# Fitting a nanobody to an acidic, aromatic site on a MafI family protein

How does a binder cover exposed hydrophobic side chains when carboxylates lie right beside them? That was the problem posed by this largely helical site on a MafI family immunity protein from Chloroflexota: burying an aromatic ring is usually favorable, while burying an unpaired charge is costly. All structures and binding changes here came from computational modelling, not measurement.

Target sequence: MILTRQTVSDKLLEYLNQHITLADLVDWAENTFVDGVLEPDEDVDLLNDILGYLAAADTAQFPLTWDVCADFLDKLGVKVQVVAVRQAS

Starting nanobody: QVQLQESGGGLVQAGGSLRLSCAASGYTNYIIAMGWYRQAPGKEREFVAAIFGNGRTNYADSVKGRFTISRDNAKNTVYLQMNSLKPEDTAVYYCAALKVLRGGKETYWGQGTQVTVSS

Folding the sequences together gives this model.
Amino acid sequence: MILTRQTVSDKLLEYLNQHITLADLVDWAENTFVDGVLEPDEDVDLLNDILGYLAAADTAQFPLTWDVCADFLDKLGVKVQVVAVRQAS
Amino acid sequence: QVQLQESGGGLVQAGGSLRLSCAASGYTNYIIAMGWYRQAPGKEREFVAAIFGNGRTNYADSVKGRFTISRDNAKNTVYLQMNSLKPEDTAVYYCAALKVLRGGKETYWGQGTQVTVSS
Repeated sequence: MILTRQTVSDKLLEYLNQHITLADLVDWAENTFVDGVLEPDEDVDLLNDILGYLAAADTAQFPLTWDVCADFLDKLGVKVQVVAVRQAS
Repeated sequence: QVQLQESGGGLVQAGGSLRLSCAASGYTNYIIAMGWYRQAPGKEREFVAAIFGNGRTNYADSVKGRFTISRDNAKNTVYLQMNSLKPEDTAVYYCAALKVLRGGKETYWGQGTQVTVSS
């Protein structure tokens, strides 16, 4: 698997958009950390740091909170805004 | 497959400081985090602090502002600087390493080092 900032941000967004579960994200991160090959111009330390945290995110000590997700996305070049729409009654 | 060796424990007066060290050896590839847990007699082992590869840290509320975790990547070693020690910090402190493997994760533990804080 060839890894870029977009590869990681896309997967994290899949989780935030509820297309995959936390377990799916953690499993993906575990396999990607072991087997992934970074694109030559990518920041190895940044991607490994984010992947490592995601791989640990199913533990109580390393929760995947909104603040952590937003921080990771920002470092990957994705700005996120929460938009809430009031449901009709 | 991963061996963890703690050092730096001992007896210290309240208000004092200690620095714990933990060196990892063996098959250390794919360690994603290292940290410290502690266990007082009759209590469950509790989280103290952890550090991830690029330096992101997490601390238990009870130690924030008093304890600092740091890492020497060149030596596969983590340190726990413990300042303003209190008698309630008395425990066996365990080094832990979280390693990613195909099919999951595995935690490796040291044998522990005793920290005793007298009043």

Numbering is sequential along each chain and follows no antibody scheme. Each candidate was compared with the parent sequence, meaning the best design up to that point. Residues belong to the nanobody unless marked as the target's.

## Candidate 1

With glycine in place of Leu98 and isoleucine in place of Val100, the prediction was strongly affinity-reducing. In the parent's CDR3, Leu98 grazed target Ala56, and Val100 rested against target Glu30 and Phe33. The candidate could not be placed reliably. Glycine may have loosened the loop, or isoleucine crowded the interface, but neither was tried alone.

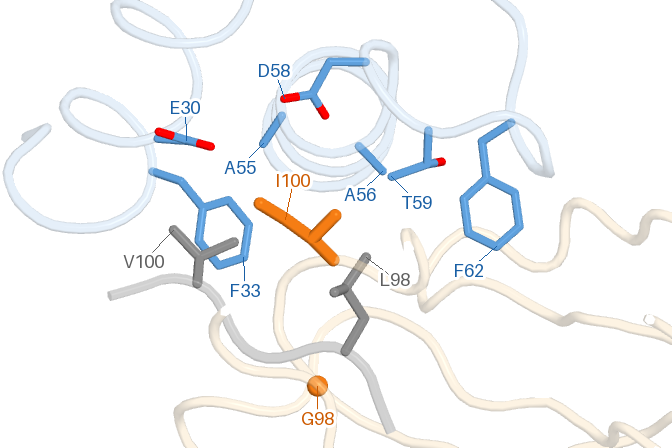
Glycine in place of Leu98 and isoleucine in place of Val100, overlaid on the parent's pose, with old side chains gray, new ones orange and target residues, including Glu30, Phe33 and Ala56, blue. Dashes in these pictures mark polar contacts in a single prediction; the text follows the consensus of the predictions, so the two can differ.

## Candidate 2

With glutamine in place of Arg56 and phenylalanine in place of Gly103, predicted binding deteriorated. Arg56 in CDR2 had lain against target Tyr53 and paired with target Asp71, while Gly103 in CDR3 skimmed target Glu30 and Asn31. No trustworthy binding geometry emerged, so the new contacts were unknown.

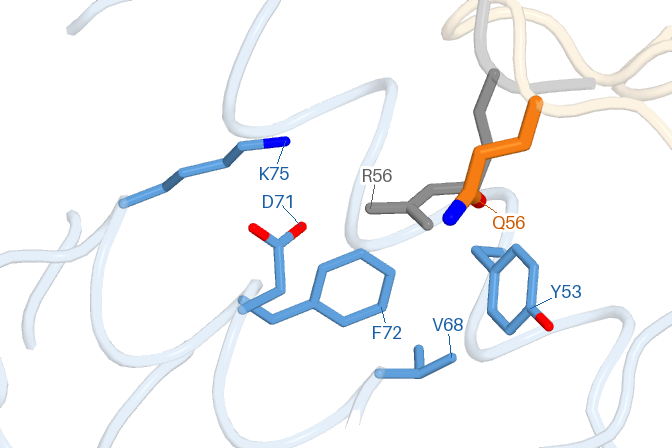
Glutamine in place of Arg56, beside target Tyr53, Asp71 and Lys75.

## Candidate 3

For threonine in place of Tyr30, modelled binding was steady. Both side chains met target Phe33, suggesting that this CDR1 position did not need an aromatic ring.

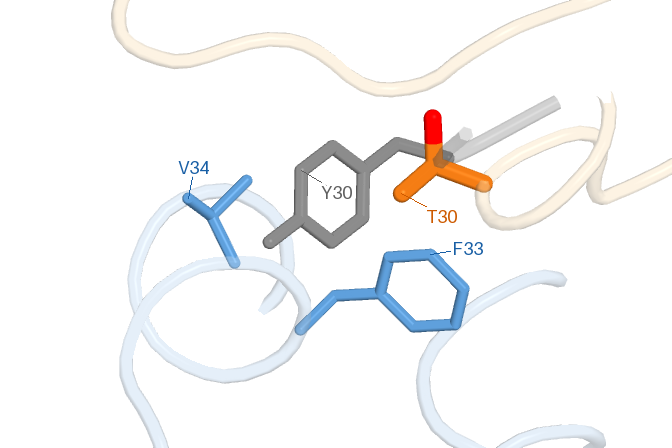
Threonine in place of Tyr30, with target Phe33 and Val34.

## Candidate 4

Valine in place of Leu101 was predicted to be affinity-neutral. Either residue only brushed target Val34, so shortening this CDR3 side chain probably sacrificed little buried surface.

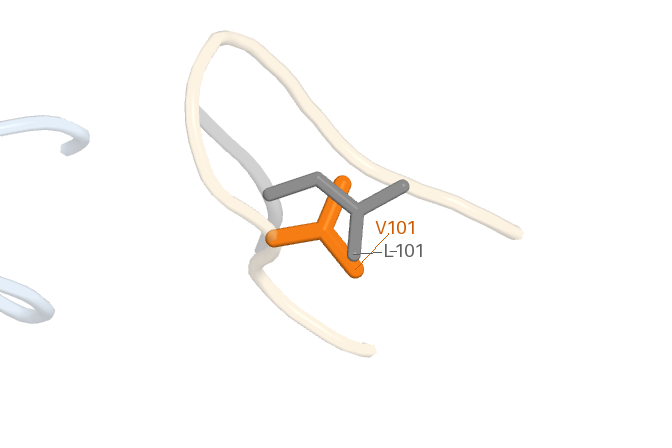
Valine in place of Leu101, with no target residue near enough to draw.

## Candidate 5

With tyrosine in place of Gly53, computed binding held steady. The CDR2 glycine had hardly reached target Asp49. Tyrosine leaned on that residue and hydrogen-bonded to its side chain and to the backbone of target Asn48 and Asp49. The cost of stripping water from these groups may have cancelled the gain.

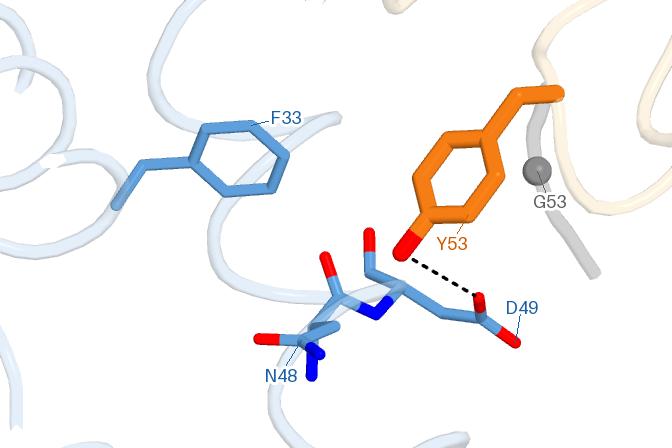
Tyrosine in place of Gly53, near target Phe33, Asn48 and Asp49.

## Candidate 6

For leucine in place of Arg56, predicted binding was about the same. Leucine kept the contact with target Tyr53 but gave up the salt bridge to target Asp71. It also removed a positive charge near target Lys75, so relief from repulsion may have offset the lost attraction. The starting nanobody remained the parent sequence.

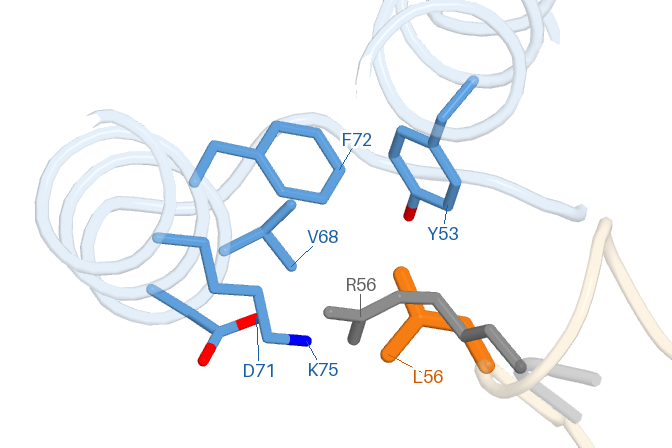
Leucine in place of Arg56, with target Tyr53, Asp71 and Lys75.

## Candidate 7

Aspartate in place of Asn54, together with serine in place of Asn58, was predicted to enhance affinity. In CDR2, Ser58 kept the hydrogen bond to the backbone of target Gln61 and also nestled against that residue, perhaps because it was smaller. Asp54 stayed against target Asp49, a meeting of like charges with no obvious benefit. The two effects could not be separated, and both mutations were carried forward.

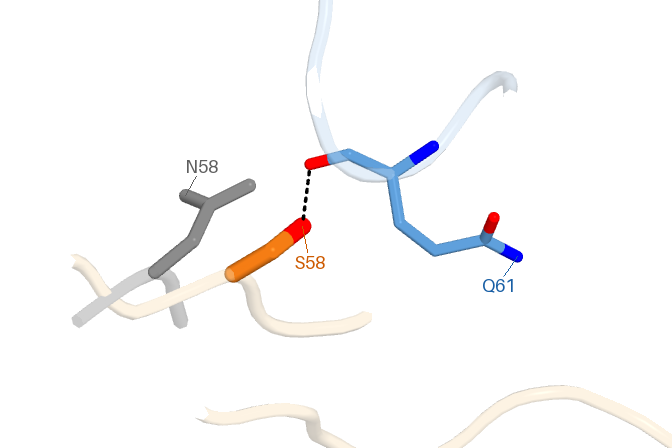
Serine in place of Asn58, beside target Gln61.

## Candidate 8

With lysine in place of Gly103, modelled binding deteriorated versus the new parent. The glycine backbone had hydrogen-bonded to target Asn31. Lysine found no lasting partner, and neighboring Gly104 lost its backbone hydrogen bond to target Glu30. The loop may favor a shape that glycine adopts easily, and extra positive charge did not compensate.

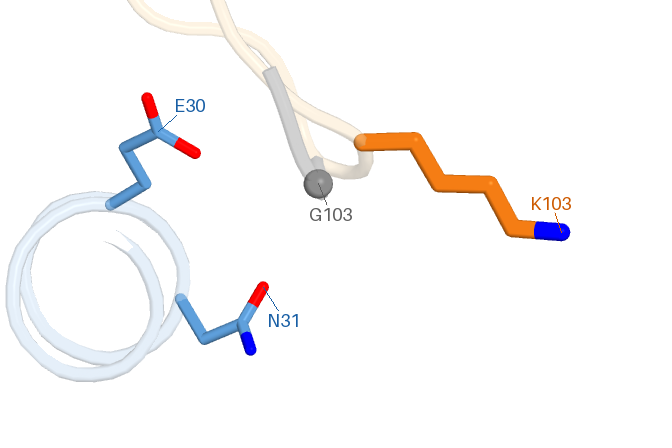
Lysine in place of Gly103, near target Glu30 and Asn31.

## Candidate 9

For asparagine in place of Gly104 and valine in place of Lys105, predicted binding was lower. Lys105 had formed salt bridges with target Glu30 and Asp58 and a hydrogen bond to the backbone of target Ala55. Valine still touched target Glu30 and Ala55 but could make none of those bonds, and both it and Ile32 lacked the earlier contact with target Ala56. Asn104 preserved the backbone bond to target Glu30, making the missing lysine the likelier, though unproven, cause.

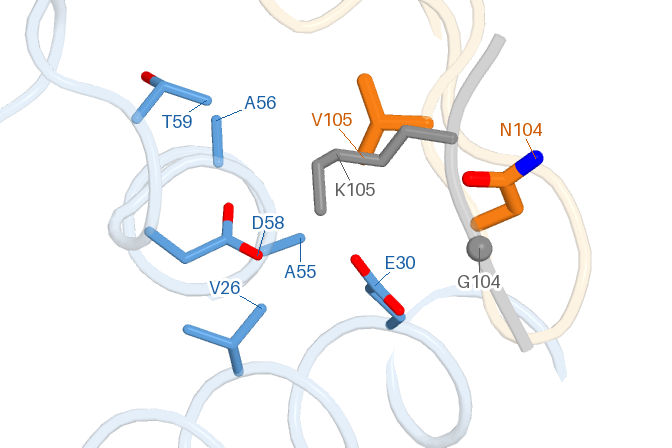
Asparagine in place of Gly104 and valine in place of Lys105, with target Glu30, Ala55 and Asp58.

## Candidate 10

Serine in place of Asn29 came out affinity-neutral in the model. Neither small polar residue made a persistent target contact from this CDR1 position.

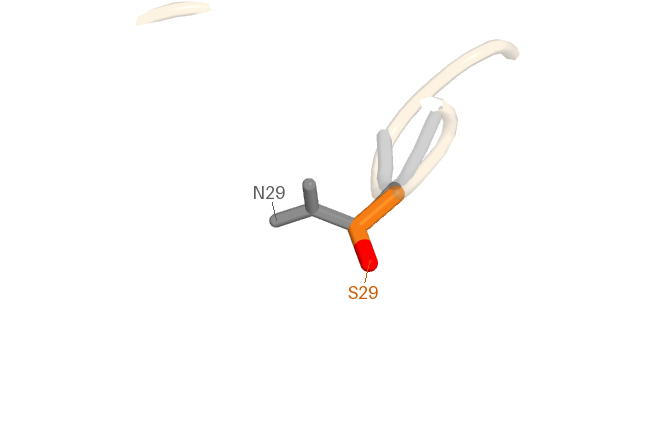
Serine in place of Asn29, with no target residue within drawing range.

## Candidate 11

With methionine in place of Ile32 and histidine in place of Gly103, computed binding fell. Ile32 in CDR1 had fitted against target Phe33, Gly52 and Ala56, and methionine lost the alanine. His103 added hydrogen bonds to target Asp27 and Asn31, and Val100 reached target Ala55, but Lys105 no longer lay snugly against target Glu30 and Ala55. Disturbed packing, from either mutation, may have outweighed the new bonds.

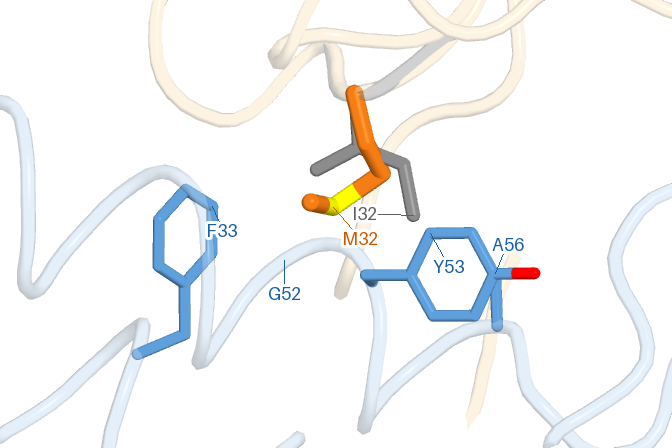
Methionine in place of Ile32, among target Phe33, Gly52, Tyr53 and Ala56.

## Candidate 12

For glycine in place of Tyr30 and valine in place of Ile31, predicted binding was higher. Tyr30 had covered target Phe33 and Val34, whereas glycine only grazed the phenylalanine, and position 31 had no stable contact either way. Ile32 lost target Ala56, and Gly103 and Gly104 lost their backbone hydrogen bonds to the target. The contacts did not explain the improvement. Both mutations joined the parent sequence.

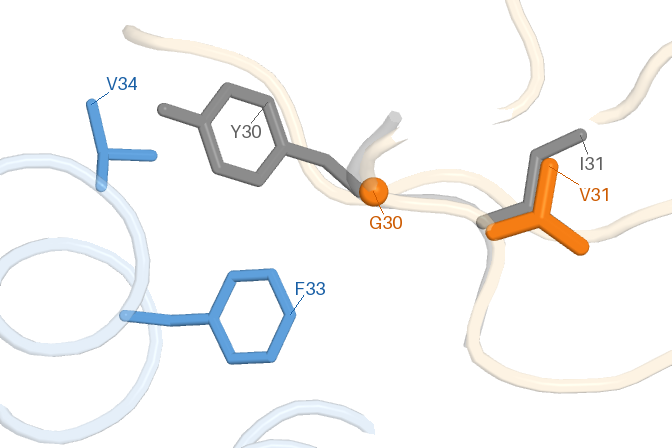
Glycine in place of Tyr30 and valine in place of Ile31, with target Phe33 and Val34.

## Candidate 13

Asparagine in place of Ala33, with tyrosine in place of Arg102, was predicted to reduce affinity. Ala33 had sat against target Phe62, which asparagine scarcely reached. Tyr102 lay along target Val34 and Asp35 but could not reproduce arginine's salt bridge to the aspartate. Either loss could have mattered, despite new contacts from Phe52 to target Ala56 and from Ser58 to target Phe62.

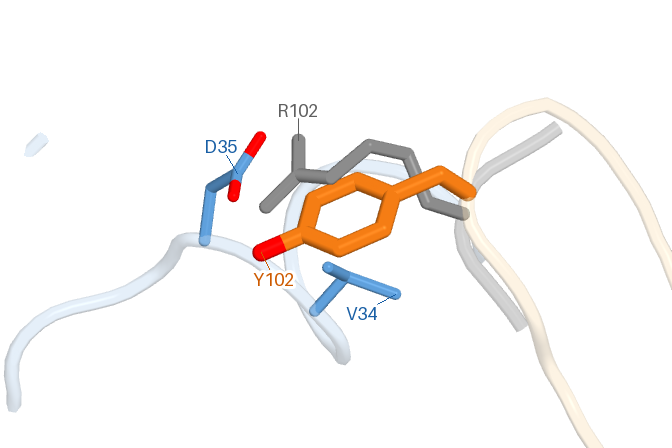
Tyrosine in place of Arg102, beside target Val34 and Asp35.

## Candidate 14

With asparagine in place of Arg56 and tyrosine in place of Gly104, modelled binding deteriorated sharply. Asn56 lost both target Tyr53 and Asp71, and Ser58 sat less closely against target Gln61. Backbone hydrogen bonds from positions 103 and 104 returned, and Phe52 reached target Ala56. Since leucine had been tolerated at 56, losing the nonpolar contact with target Tyr53 was a plausible cause, although bulk at 104 could also have hurt.

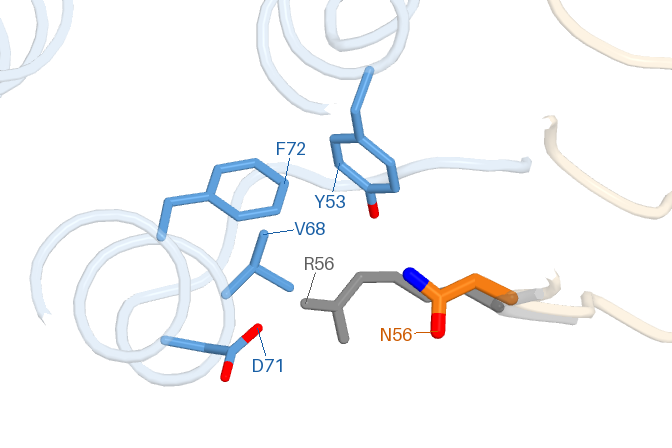
Asparagine in place of Arg56, with target Tyr53, Val68 and Asp71.

## Candidate 15

For tyrosine in place of Ala33, predicted binding was steady. Tyrosine kept the contact with target Phe62, which Ser58 now touched too. There was apparently room for a ring but no clear reward, so alanine stayed.

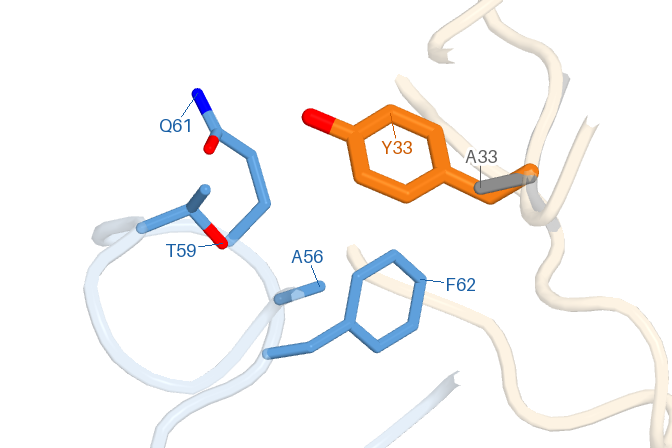
Tyrosine in place of Ala33, near target Ala56, Gln61 and Phe62.

## Candidate 16

Methionine in place of Phe52 was affinity-enhancing in the model. The CDR2 phenylalanine had contacted target Gly52, Tyr53 and Phe62. Methionine kept both aromatics and traded the glycine for target Ala56. Ile32 gained target Ala55 and Ala56, and Ser58 gained target Phe62, while Ala33 lost target Phe62 and Lys105 lost target Ala56. A flexible hydrophobic chain may have let the surfaces settle together better than a rigid ring did. This became the parent sequence.

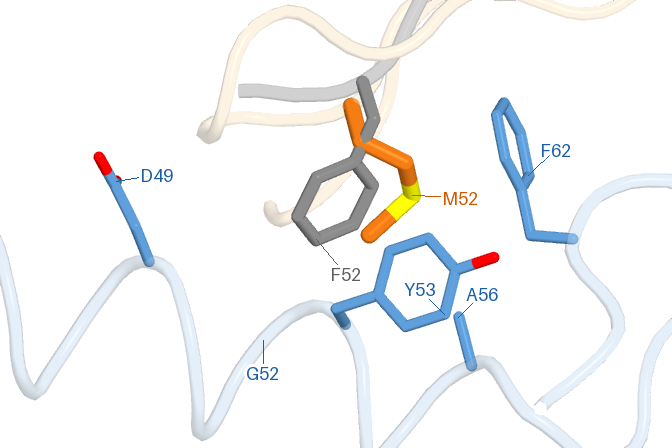
Methionine in place of Phe52, among target Gly52, Tyr53, Ala56 and Phe62.

## Candidate 17

With alanine in place of Gly104, computed binding held steady. A marginal contact with target Glu30 became a backbone hydrogen bond, Gly103 bonded to target Asn31, and Lys105 regained target Ala56. These additions brought no clear benefit, and glycine was retained.

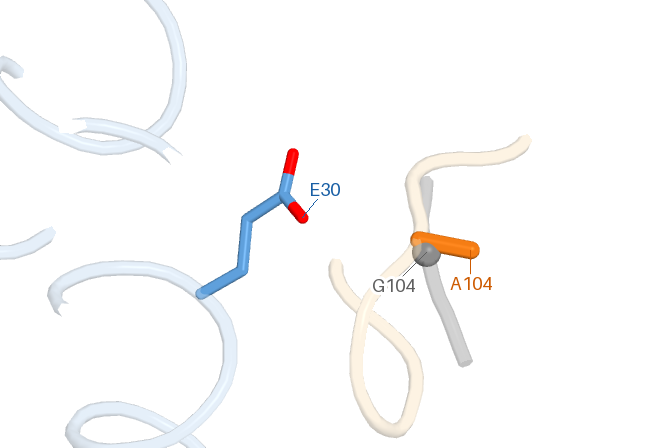
Alanine in place of Gly104, beside target Glu30.

## Candidate 18

For alanine in place of Met52 and arginine in place of Leu101, predicted binding was essentially unchanged. Ala52 still met target Tyr53 and Phe62 but lost target Ala56, while Arg101, like leucine, only skimmed target Val34. Packing also lapsed between Ser58 and target Phe62 and between Lys105 and target Ala55. Unless arginine masked a loss, position 52 did not require bulk. Neither mutation was kept.

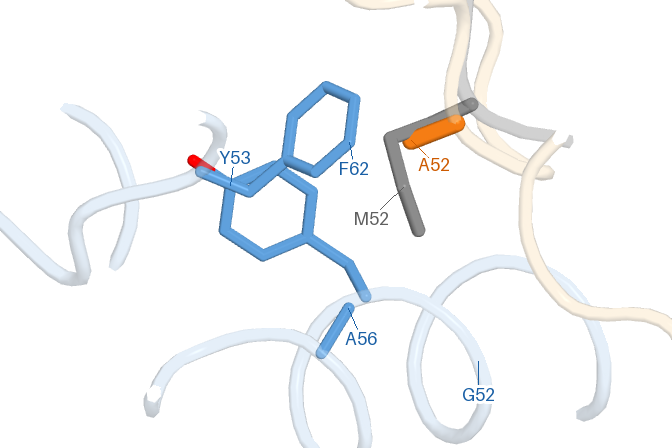
Alanine in place of Met52, with target Tyr53, Ala56 and Phe62.

## The best design and what the predictions favor

Candidate 16 ranked best, with far better predicted binding than the start. It carried glycine in place of Tyr30, valine in place of Ile31, methionine in place of Phe52, aspartate in place of Asn54 and serine in place of Asn58.

Final nanobody: QVQLQESGGGLVQAGGSLRLSCAASGYTNGVIAMGWYRQAPGKEREFVAAIMGDGRTSYADSVKGRFTISRDNAKNTVYLQMNSLKPEDTAVYYCAALKVLRGGKETYWGQGTQVTVSS

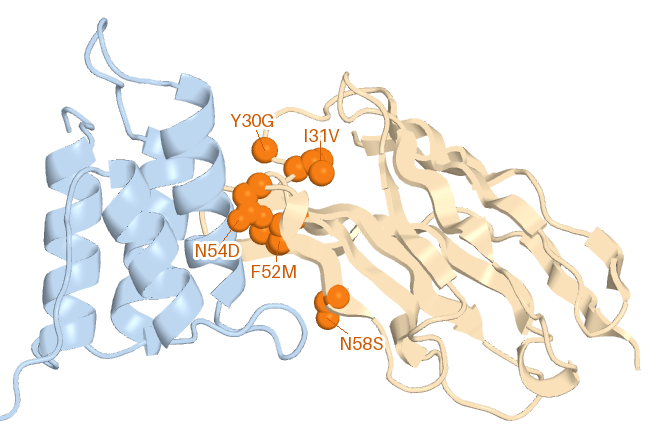
The final complex, with the target pale blue, the nanobody pale orange and side chains that differ from the start as orange spheres.

The predictions favor modestly sized nonpolar side chains over the target's hydrophobic patch: Ile32 and Val100 against target Phe33, and Met52 against target Tyr53, Ala56 and Phe62. Phe47, Ala50 and the small, hydrogen-bonding Ser58 held the target loop bearing Gln61 and Phe62.

Around that patch, they favor positive charges placed to meet particular acids. Lys105 paired with target Glu30 and Asp58, Arg102 with target Asp35, and the untested framework Lys75 with target Asp49. Arg56 paired with target Asp71, although reaching target Tyr53 seemed more important there than charge.

They argue against replacing Gly103 and, less certainly because the mutations came in pairs, against neutral residues at 102 or 105, amide side chains at 56, and glycine at 98 combined with isoleucine at 100. Extra hydrogen bonds alone were a poor guide to better predicted binding.